Interviewer: How can a nanobody grip a surface where greasy helical side chains sit among polar loops and scattered charges? The target is a transglutaminase-like domain-containing protein from the Terrabacteria group.

Target sequence: MKVYLKPTPVIDCDAPPVREKAQNLTRDKENDVEKTKALFYFVRDEIKYNPYVLHNLAEHNKASATLNRGEGYCVQKAILLAALARAVGIPARLGFADIRNYIVPQKLMELMHGNNLFIYHGYCELYIGQKWVKATPAFDLQMCQEHHIVPVEFNGKNHATFHRYNQEGKLHIEYVCDYGHYPDLPLEEMLKARVKVYGLDYLKMQEDLPNLNFGQ

Starting nanobody: EVQLQASGGGFVQPGGSLRLSCAASGYTSGILGIGWFRQAPGKEREFVSAILLTVSGSTYYADSVKGRFTISRDNSKNTVYLQMNSLRAEDTATYYCAPLLLLAGMIFAGPKKYWGQGTQVTVSS

Folding the sequences together gives this model.
């Protein structure tokens, strides 16, 4: 358990802005269930989902960097949730899974040659009531409403993962496998796996990607 | 903004060797790595090789060049090299170096504005 309470290079739960935010969100909460619900919904809804934020380097993925930026992709938002939880004494760790997403922007689907497999989707696990509970804070409520996505809800007791179907009853996300849990971001391992699975052949097909809104 | 410039091309006979250089200028923090790409007239641009600017410095090669090409980095000169050995006629192309970015969990070549002009490699008897 102690390893899941300590700061790490990217889960910088000891950074003053992270520590202060976590304390402000939880000071009026009576137990770990209510504390983690407050932290979850802050990360889900106050940190905008943006898959085009830079995440190449450890510094791009620091919880404090995501907090300051106000947006991030699934892994960065999971890192922030873990850091906030650790800052208030709640053991937290990162989880990774492969998912299929059947509702992907057409241009990205064409670039991927119809491959809808997204490896190393990141989520958080929180230790609450003597068990590990999955928490998936990636998609904010506004984005879900705009795109007919069922938002992930978190009650501090049941696993909170992506819904299989969207609001229209169409297949959206399917979990393929789970890599288990990590005390910190396995950045080099993730990069190697992404190169192996996707290859670098995608690069030859799209020399100008300004239409993907790189966030420049 | 980052600007990459490839150089070192030329004419060479089959079986010969060339070494290409990719010099970087401008902002380079925040890129994942440097990739080499090539394009022959009338063909799509294709991936050749990459080196990641991570601690491990991992290298990658297209199957068509494995065992013949070696990518390397000289941090003191802010330069990436592509050593091309056992050259074949099908290696004839304009070679470009480009920044690599991690977006949506995947690796992409950065926009063409970062690539520079490229360098011609011609393999002919």
């Amino acid at each position: 358990m102690k390893v899941y309470l300590k700061p790490t290079p990217v889960i910088d739960c000891d950074a003053p802005p992270v520590r202060e935010k976590a304390q402000n969100l939880t000071r009026d909460k009576e137990n770990d269930v209510e504390k983690t619900k407050a932290l979850f919904y802050f990360v889900r809804d106050e940190i905008k989902y943006n898959p085009y934020v830079l995440h190449n380097l450890a510094e791009h993925n620091k919880a404090s960097a995501t907090l300051n930026r106000g947006e991030g992709y699934c892994v960065q938002k999971a890192i922030l949730l873990a850091a906030l939880a650790r800052a208030v004494g709640i053991p937290a760790r990162l989880g990774f899974a492969d998912i299929r997403n059947y509702i992907v922007p057409q241009k990205l689907m064409e670039l991927m040659h119809g491959n809808n497999l997204f490896i190393y989707h990141g989520y958080c696990e929180l230790y609450i009531g003597q068990k590990w509970v999955k928490a998936t804070p990636a998609f904010d409520l506004q984005m879900c409403q705009e795109h007919h996505i069922v938002p992930v809800e978190f009650n501090g007791k049941n696993h909170a993962t992506f819904h299989r179907y969207n609001q229209e009853g169409k297949l959206h996300i399917e979990y393929v496998c789970d890599y288990g849990h990590y005390p910190d971001l396995p950045l080099e391992e993730m990069l190697k796996a992404r190169v192996k699975v996707y290859g670098l052949d995608y690069l030859k097909m799209q020399e100008d990607l300004p239409n993907l809104n790189f966030g420049q | 903004e980052v600007q990459l410039q490839a150089s070192g091309g030329g004419f060479v006979q089959p079986g010969g060797s060339l070494r290409l250089s990719c010099a970087a200028s401008g902002y380079t923090s925040g890129i994942l790595g440097i990739g080499w790409f090539r394009q022959a007239p009338g063909k799509e641009r294709e991936f050749v090789s990459a080196i990641l600017l991570t601690v491990s410095g991992s290298t990658y090669y297209a199957d068509s060049v494995k065992g013949r090409f070696t990518i390397s980095r000289d941090n003191s000169k802010n330069t990436v090299y592509l050593q091309m050995n056992s050259l074949r006629a099908e290696d004839t192309a304009t070679y470009y170096c480009a920044p690599l970015l991690l977006l949506a969990g995947m690796i992409f070549a950065g926009p063409k504005k970062y690539w520079g002009q490229g360098t011609q490699v011609t393999v002919s008897s």

Designer: It has to cover the hydrophobic groups without stranding polar ones away from water. All structures and binding outcomes here are predictions from modeled complexes, not measurements. Numbering runs sequentially along each chain, without an antibody scheme.

Interviewer: In the binder's CDR3, L102 packs against target H55, N56 and L191, and its backbone hydrogen-bonds to N56. Could L102→S boost binding?

Designer: No, predicted binding falls sharply, so the starting design stays. The variant has no reliable pose to inspect, but serine is probably too small and polar to fill leucine's space.

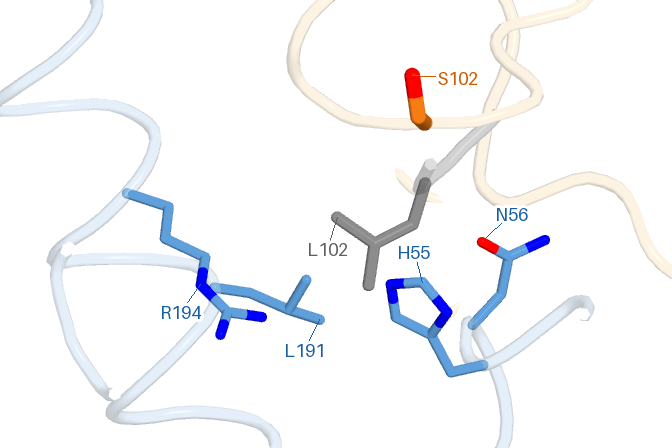
L102→S overlaid on the earlier pose near target H55, N56, L191 and R194, with the old side chain gray, the new one orange and target residues blue. Each close-up shows one of several predicted models, with close polar atoms joined by dashes; a bond that most other predictions lack is treated as absent in the text.

Interviewer: S29, in CDR1, has no steady contact with the target. Does S29→R gain affinity?

Designer: No, predicted affinity is about the same, and serine stays. Arginine only grazes target L57 and E59, forming no salt bridge.

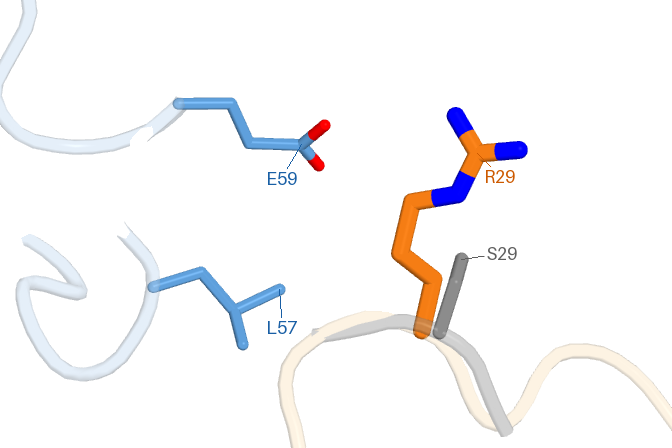
S29→R near target L57 and E59.

Interviewer: The binder's S56, in CDR2, hydrogen-bonds to target E188. Would S56→A hurt?

Designer: No real effect is predicted, and the change isn't kept. Alanine rests against E188 instead, which suggests the hydrogen bond is worth little, perhaps because water can replace it.

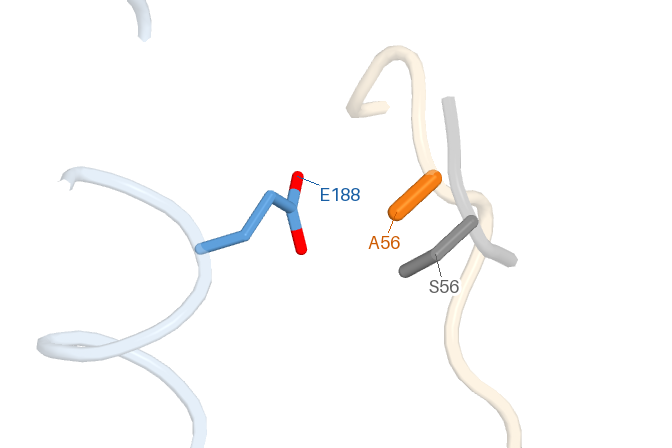
S56→A beside target E188.

Interviewer: G105, in CDR3, makes backbone hydrogen bonds to target H55 and R194. Does G105→S do anything to binding?

Designer: Yes, it weakens predicted binding and is dropped. No dependable pose emerges. Glycine may allow a close approach or a backbone shape that a side chain disrupts.

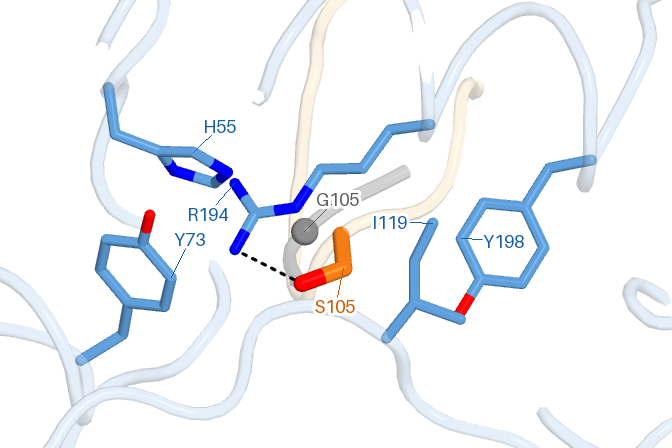
G105→S among target H55, Y73, R194 and Y198.

Interviewer: L101, also in CDR3, lies against target F214. Does L101→Y improve or worsen binding?

Designer: It is predicted to worsen it, so leucine stays. Pairing aromatic rings sounds attractive, but the model settles on no convincing pose, leaving the cause unclear.

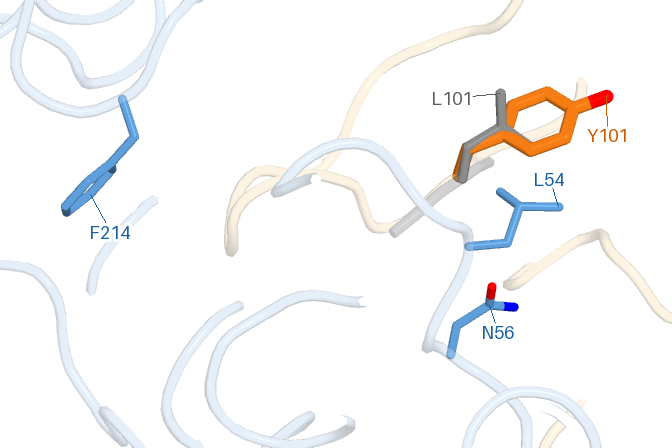
L101→Y near target L54, N56 and F214.

Interviewer: A109, further along CDR3, touches target L203. Does A109→W reduce affinity?

Designer: No, it raises predicted affinity greatly, and this becomes the best design so far. Tryptophan packs against target L200 and hydrogen-bonds to its backbone. A broad ring with an NH donor plausibly suits this spot, where a greasy side chain adjoins an available backbone oxygen.

The interface also shifts. Binder L52 gains packing with target V195, and binder A104 with target P51. Meanwhile binder G30 loses its bond to target N56, and binder L102 and I107 leave target L191 and L200, respectively.

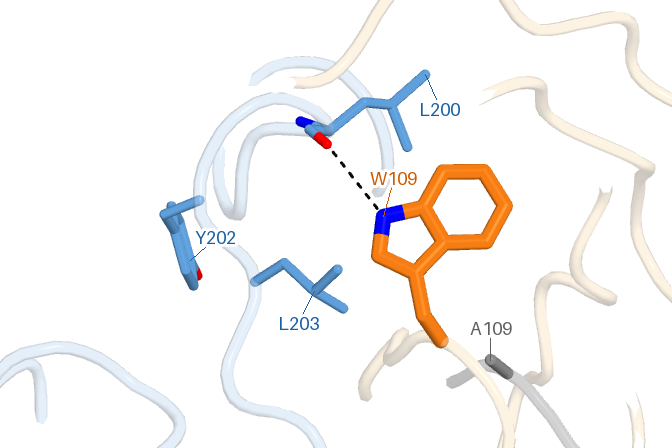
A109→W beside target L200, Y202 and L203.

Interviewer: With W109 in place, its neighbor G110 makes no lasting target contact. Could G110→R boost binding?

Designer: No, predicted binding stays level, and glycine remains. Arginine finds no steady partner either.

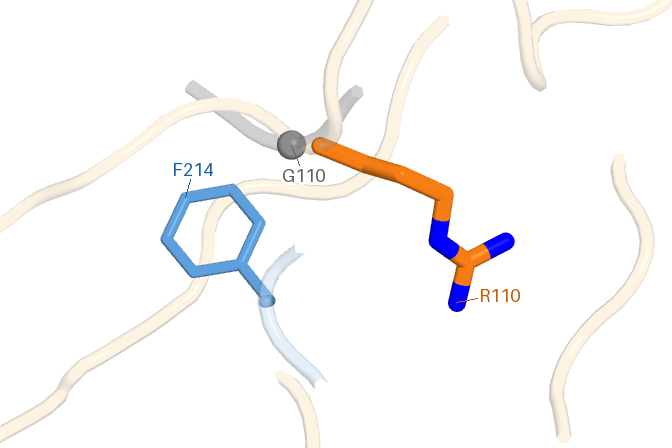
G110→R near target F214.

Interviewer: The binder's S29 now brushes target L54, N56, L57 and H60. Is S29→D a gain in affinity?

Designer: No, computed affinity is essentially unchanged, so it isn't adopted. Aspartate only skims target L54. Binder P111 picks up packing with target L209, to no evident benefit.

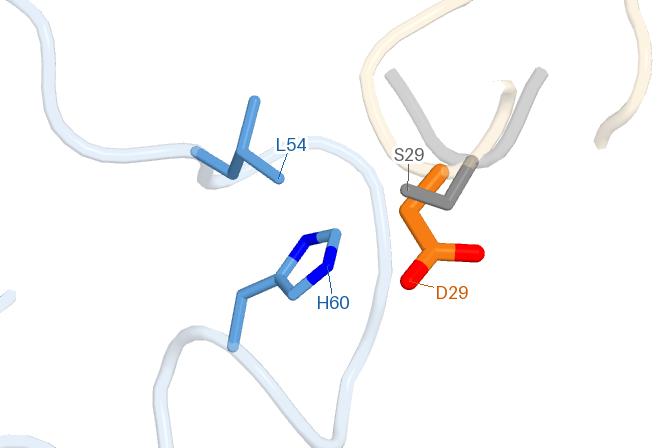
S29→D near target L54 and H60.

Interviewer: Starting from those same light contacts, would S29→R hurt the design carrying W109?

Designer: No, again it should have no real effect, and serine stays. The arginine's backbone hydrogen-bonds to target N56, but since either charge is tolerated, this side chain probably sits mostly in water.

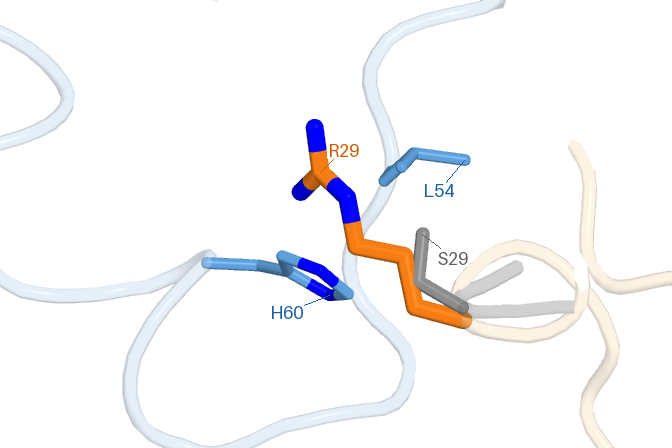
S29→R near target L54 and H60.

Interviewer: Binder G105 still bonds through its backbone to target H55 and R194. Does G105→Y affect binding?

Designer: Yes, predicted binding is far weaker, so it is discarded. Tyrosine packs against target Y73, C74, M112, F118 and R194, and binder A104 gains a backbone bond to target H55, but position 105 loses its own hydrogen bonds. Since serine also does worse, I infer that this position needs glycine's compactness or flexibility.

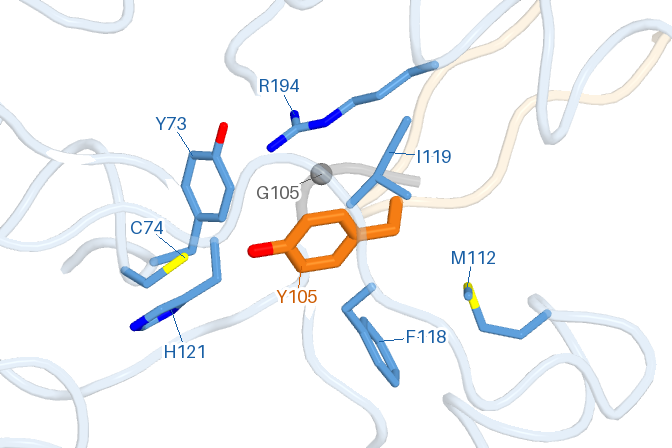
G105→Y among target Y73, C74, M112, F118 and R194.

Interviewer: Binder L102 now packs against target H55 and N56. Is L102→Y better or worse for binding?

Designer: Worse in the prediction, and leucine stays. Tyrosine keeps those contacts, reaches target L191 and R194, and hydrogen-bonds to R194. Binder I107 and W109 gain contacts too, but binder G105 loses its backbone bond to that arginine. Tyrosine may be competing for it. With serine also unfavorable, a medium-sized hydrophobic residue seems to fit best.

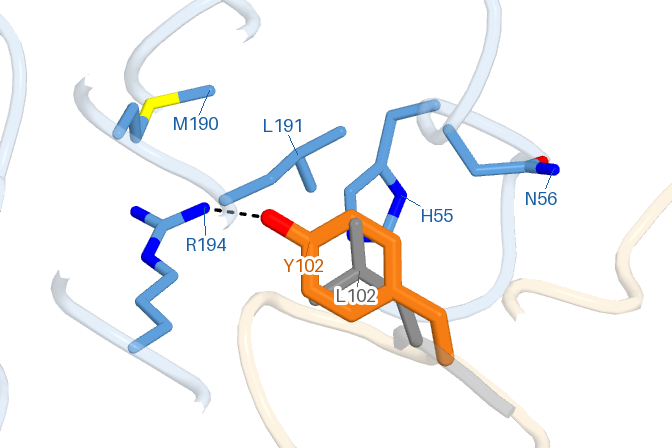
L102→Y among target H55, N56, L191 and R194.

Interviewer: L32, in CDR1, rests on target L191. Does L32→E reduce affinity?

Designer: Yes, predicted affinity drops steeply, so it isn't kept. Glutamate hydrogen-bonds to the backbone of target N56 but still lies against L191, where shielding a charge from water is probably costly. Other contacts rearrange: binder G30 regains its bond to target N56, while binder G105 loses its bond to target H55 and binder F108 leaves target L111.

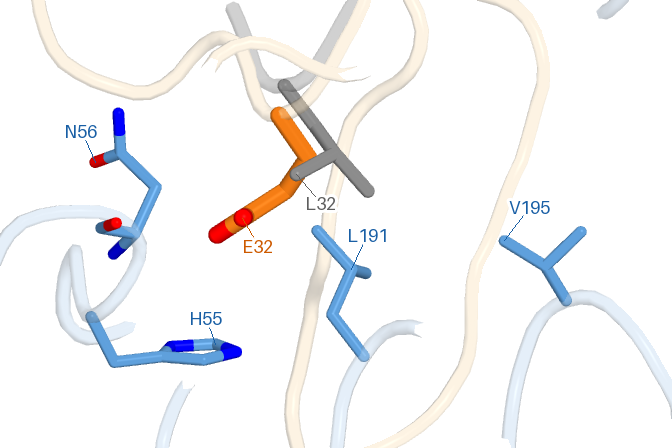
L32→E among target H55, N56, L191 and V195.

Interviewer: F108, in CDR3, packs against target L111, L209 and P210. Could F108→P boost binding?

Designer: No, binding is expected to be much weaker, and phenylalanine stays. There is no trustworthy pose, but proline removes the aromatic surface and constrains the backbone, and either could upset the loop's fit.

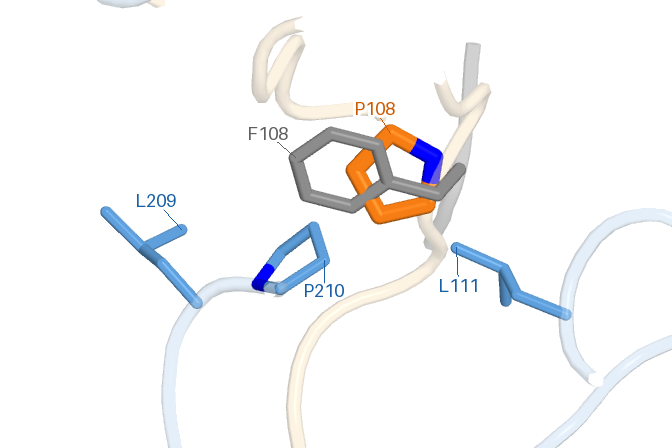
F108→P overlaid on the earlier pose near target L111, L209 and P210.

Interviewer: Y27, in CDR1, only grazes target L54. Does Y27→R improve affinity?

Designer: No, predicted affinity holds about level, and tyrosine remains. Arginine makes no steady contact, so this position seems peripheral.

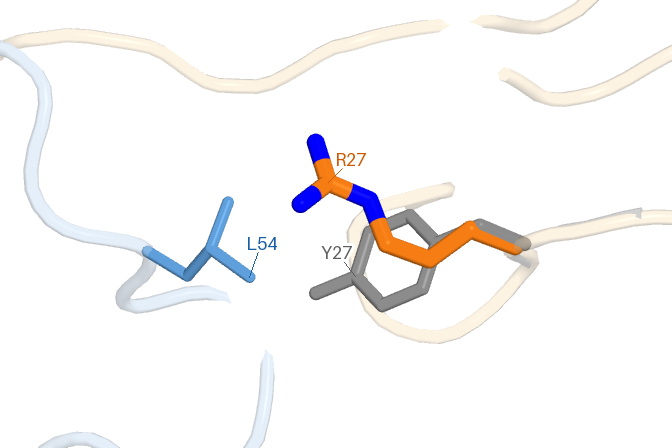
Y27→R near target L54.

Interviewer: S58, in CDR2, lightly touches target K192. Would S58→A hurt how the binder sticks?

Designer: No, it should actually help, and this becomes the best design so far. Alanine has no steady target contact, so local contacts don't explain the gain. The differences appear in CDR3, where K113 forms a salt bridge with target D208, K112 makes a backbone-to-backbone bond with target Q206, and P111 packs against target L209 as F108 leaves it. The binder may be seated a little differently.

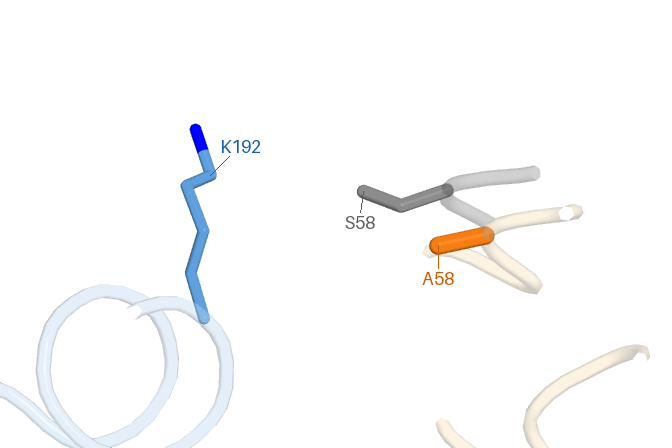
S58→A near target K192.

Interviewer: With A58 and W109 carried forward, binder F108 packs against target L111 and P210. Does F108→W do anything?

Designer: Yes, it weakens predicted binding and is set aside. Tryptophan keeps both contacts and adds target L108 and Q206. Despite some gains elsewhere, binder K112 loses its bond to target Q206, binder I107 leaves target Y198, and binder R45 leaves target L203. The larger ring may nudge its neighbors out of place. Together with the proline result, that points to phenylalanine's size and shape.

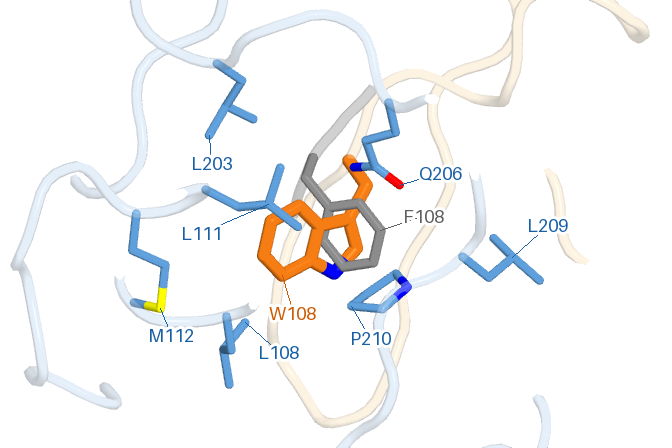
F108→W among target L108, L111, Q206 and P210.

Interviewer: G30, in CDR1, just brushes target L54 and N56. Does G30→N improve or worsen binding?

Designer: It worsens predicted binding, so glycine stays. Asparagine only skims target L54. Farther away, binder K113 loses its salt bridge to target D208, and framework residues R45 and W115 lose target L203. Glycine may help shape CDR1, though the local contacts don't settle it.

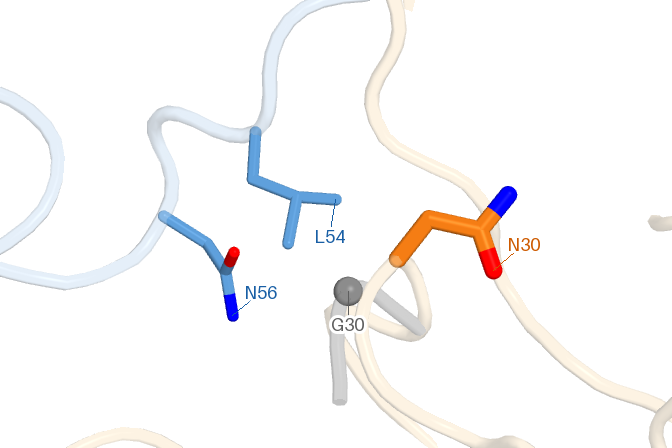
G30→N near target L54 and N56.

Interviewer: Which design comes out best overall?

Designer: The one with S58→A + A109→W. It is predicted to bind far better than the start, with moderate confidence in the modeled interface.

Final sequence: EVQLQASGGGFVQPGGSLRLSCAASGYTSGILGIGWFRQAPGKEREFVSAILLTVSGATYYADSVKGRFTISRDNSKNTVYLQMNSLRAEDTATYYCAPLLLLAGMIFWGPKKYWGQGTQVTVSS

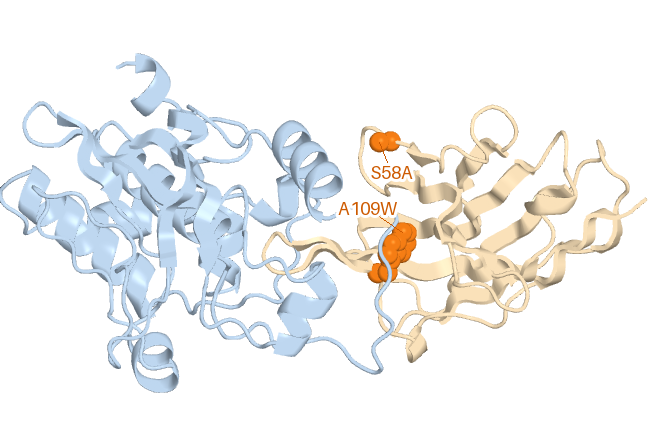
The final complex, with the target pale blue, the binder pale orange and side chains that differ from the start as orange spheres.

Interviewer: What does this target want from a binder?

Designer: The predictions favor a largely hydrophobic CDR3 anchored by backbone hydrogen bonds. They favor tryptophan at binder position 109 against target L200 and L203, phenylalanine at 108 against target L111 and P210, leucine at 102 beside target H55 and N56, and glycine at 105 bonding to target H55 and R194. Leucine is also preferred at binder positions 32 and 101, glycine at 30 and alanine at 58, the last three for less clear reasons.

Binder M106, I107 and framework residues F37, F47 and Y60 cover more hydrophobic surface, though no variant tests them. The changes at binder positions 27, 29, 56 and 110 make little difference. The predictions argue against placing a charge on target L191, adding a side chain at binder position 105, or making binder positions 102 and 108 smaller or bulkier. Extra contacts at one residue seem a poor trade when they displace the loop's existing hydrogen bonds.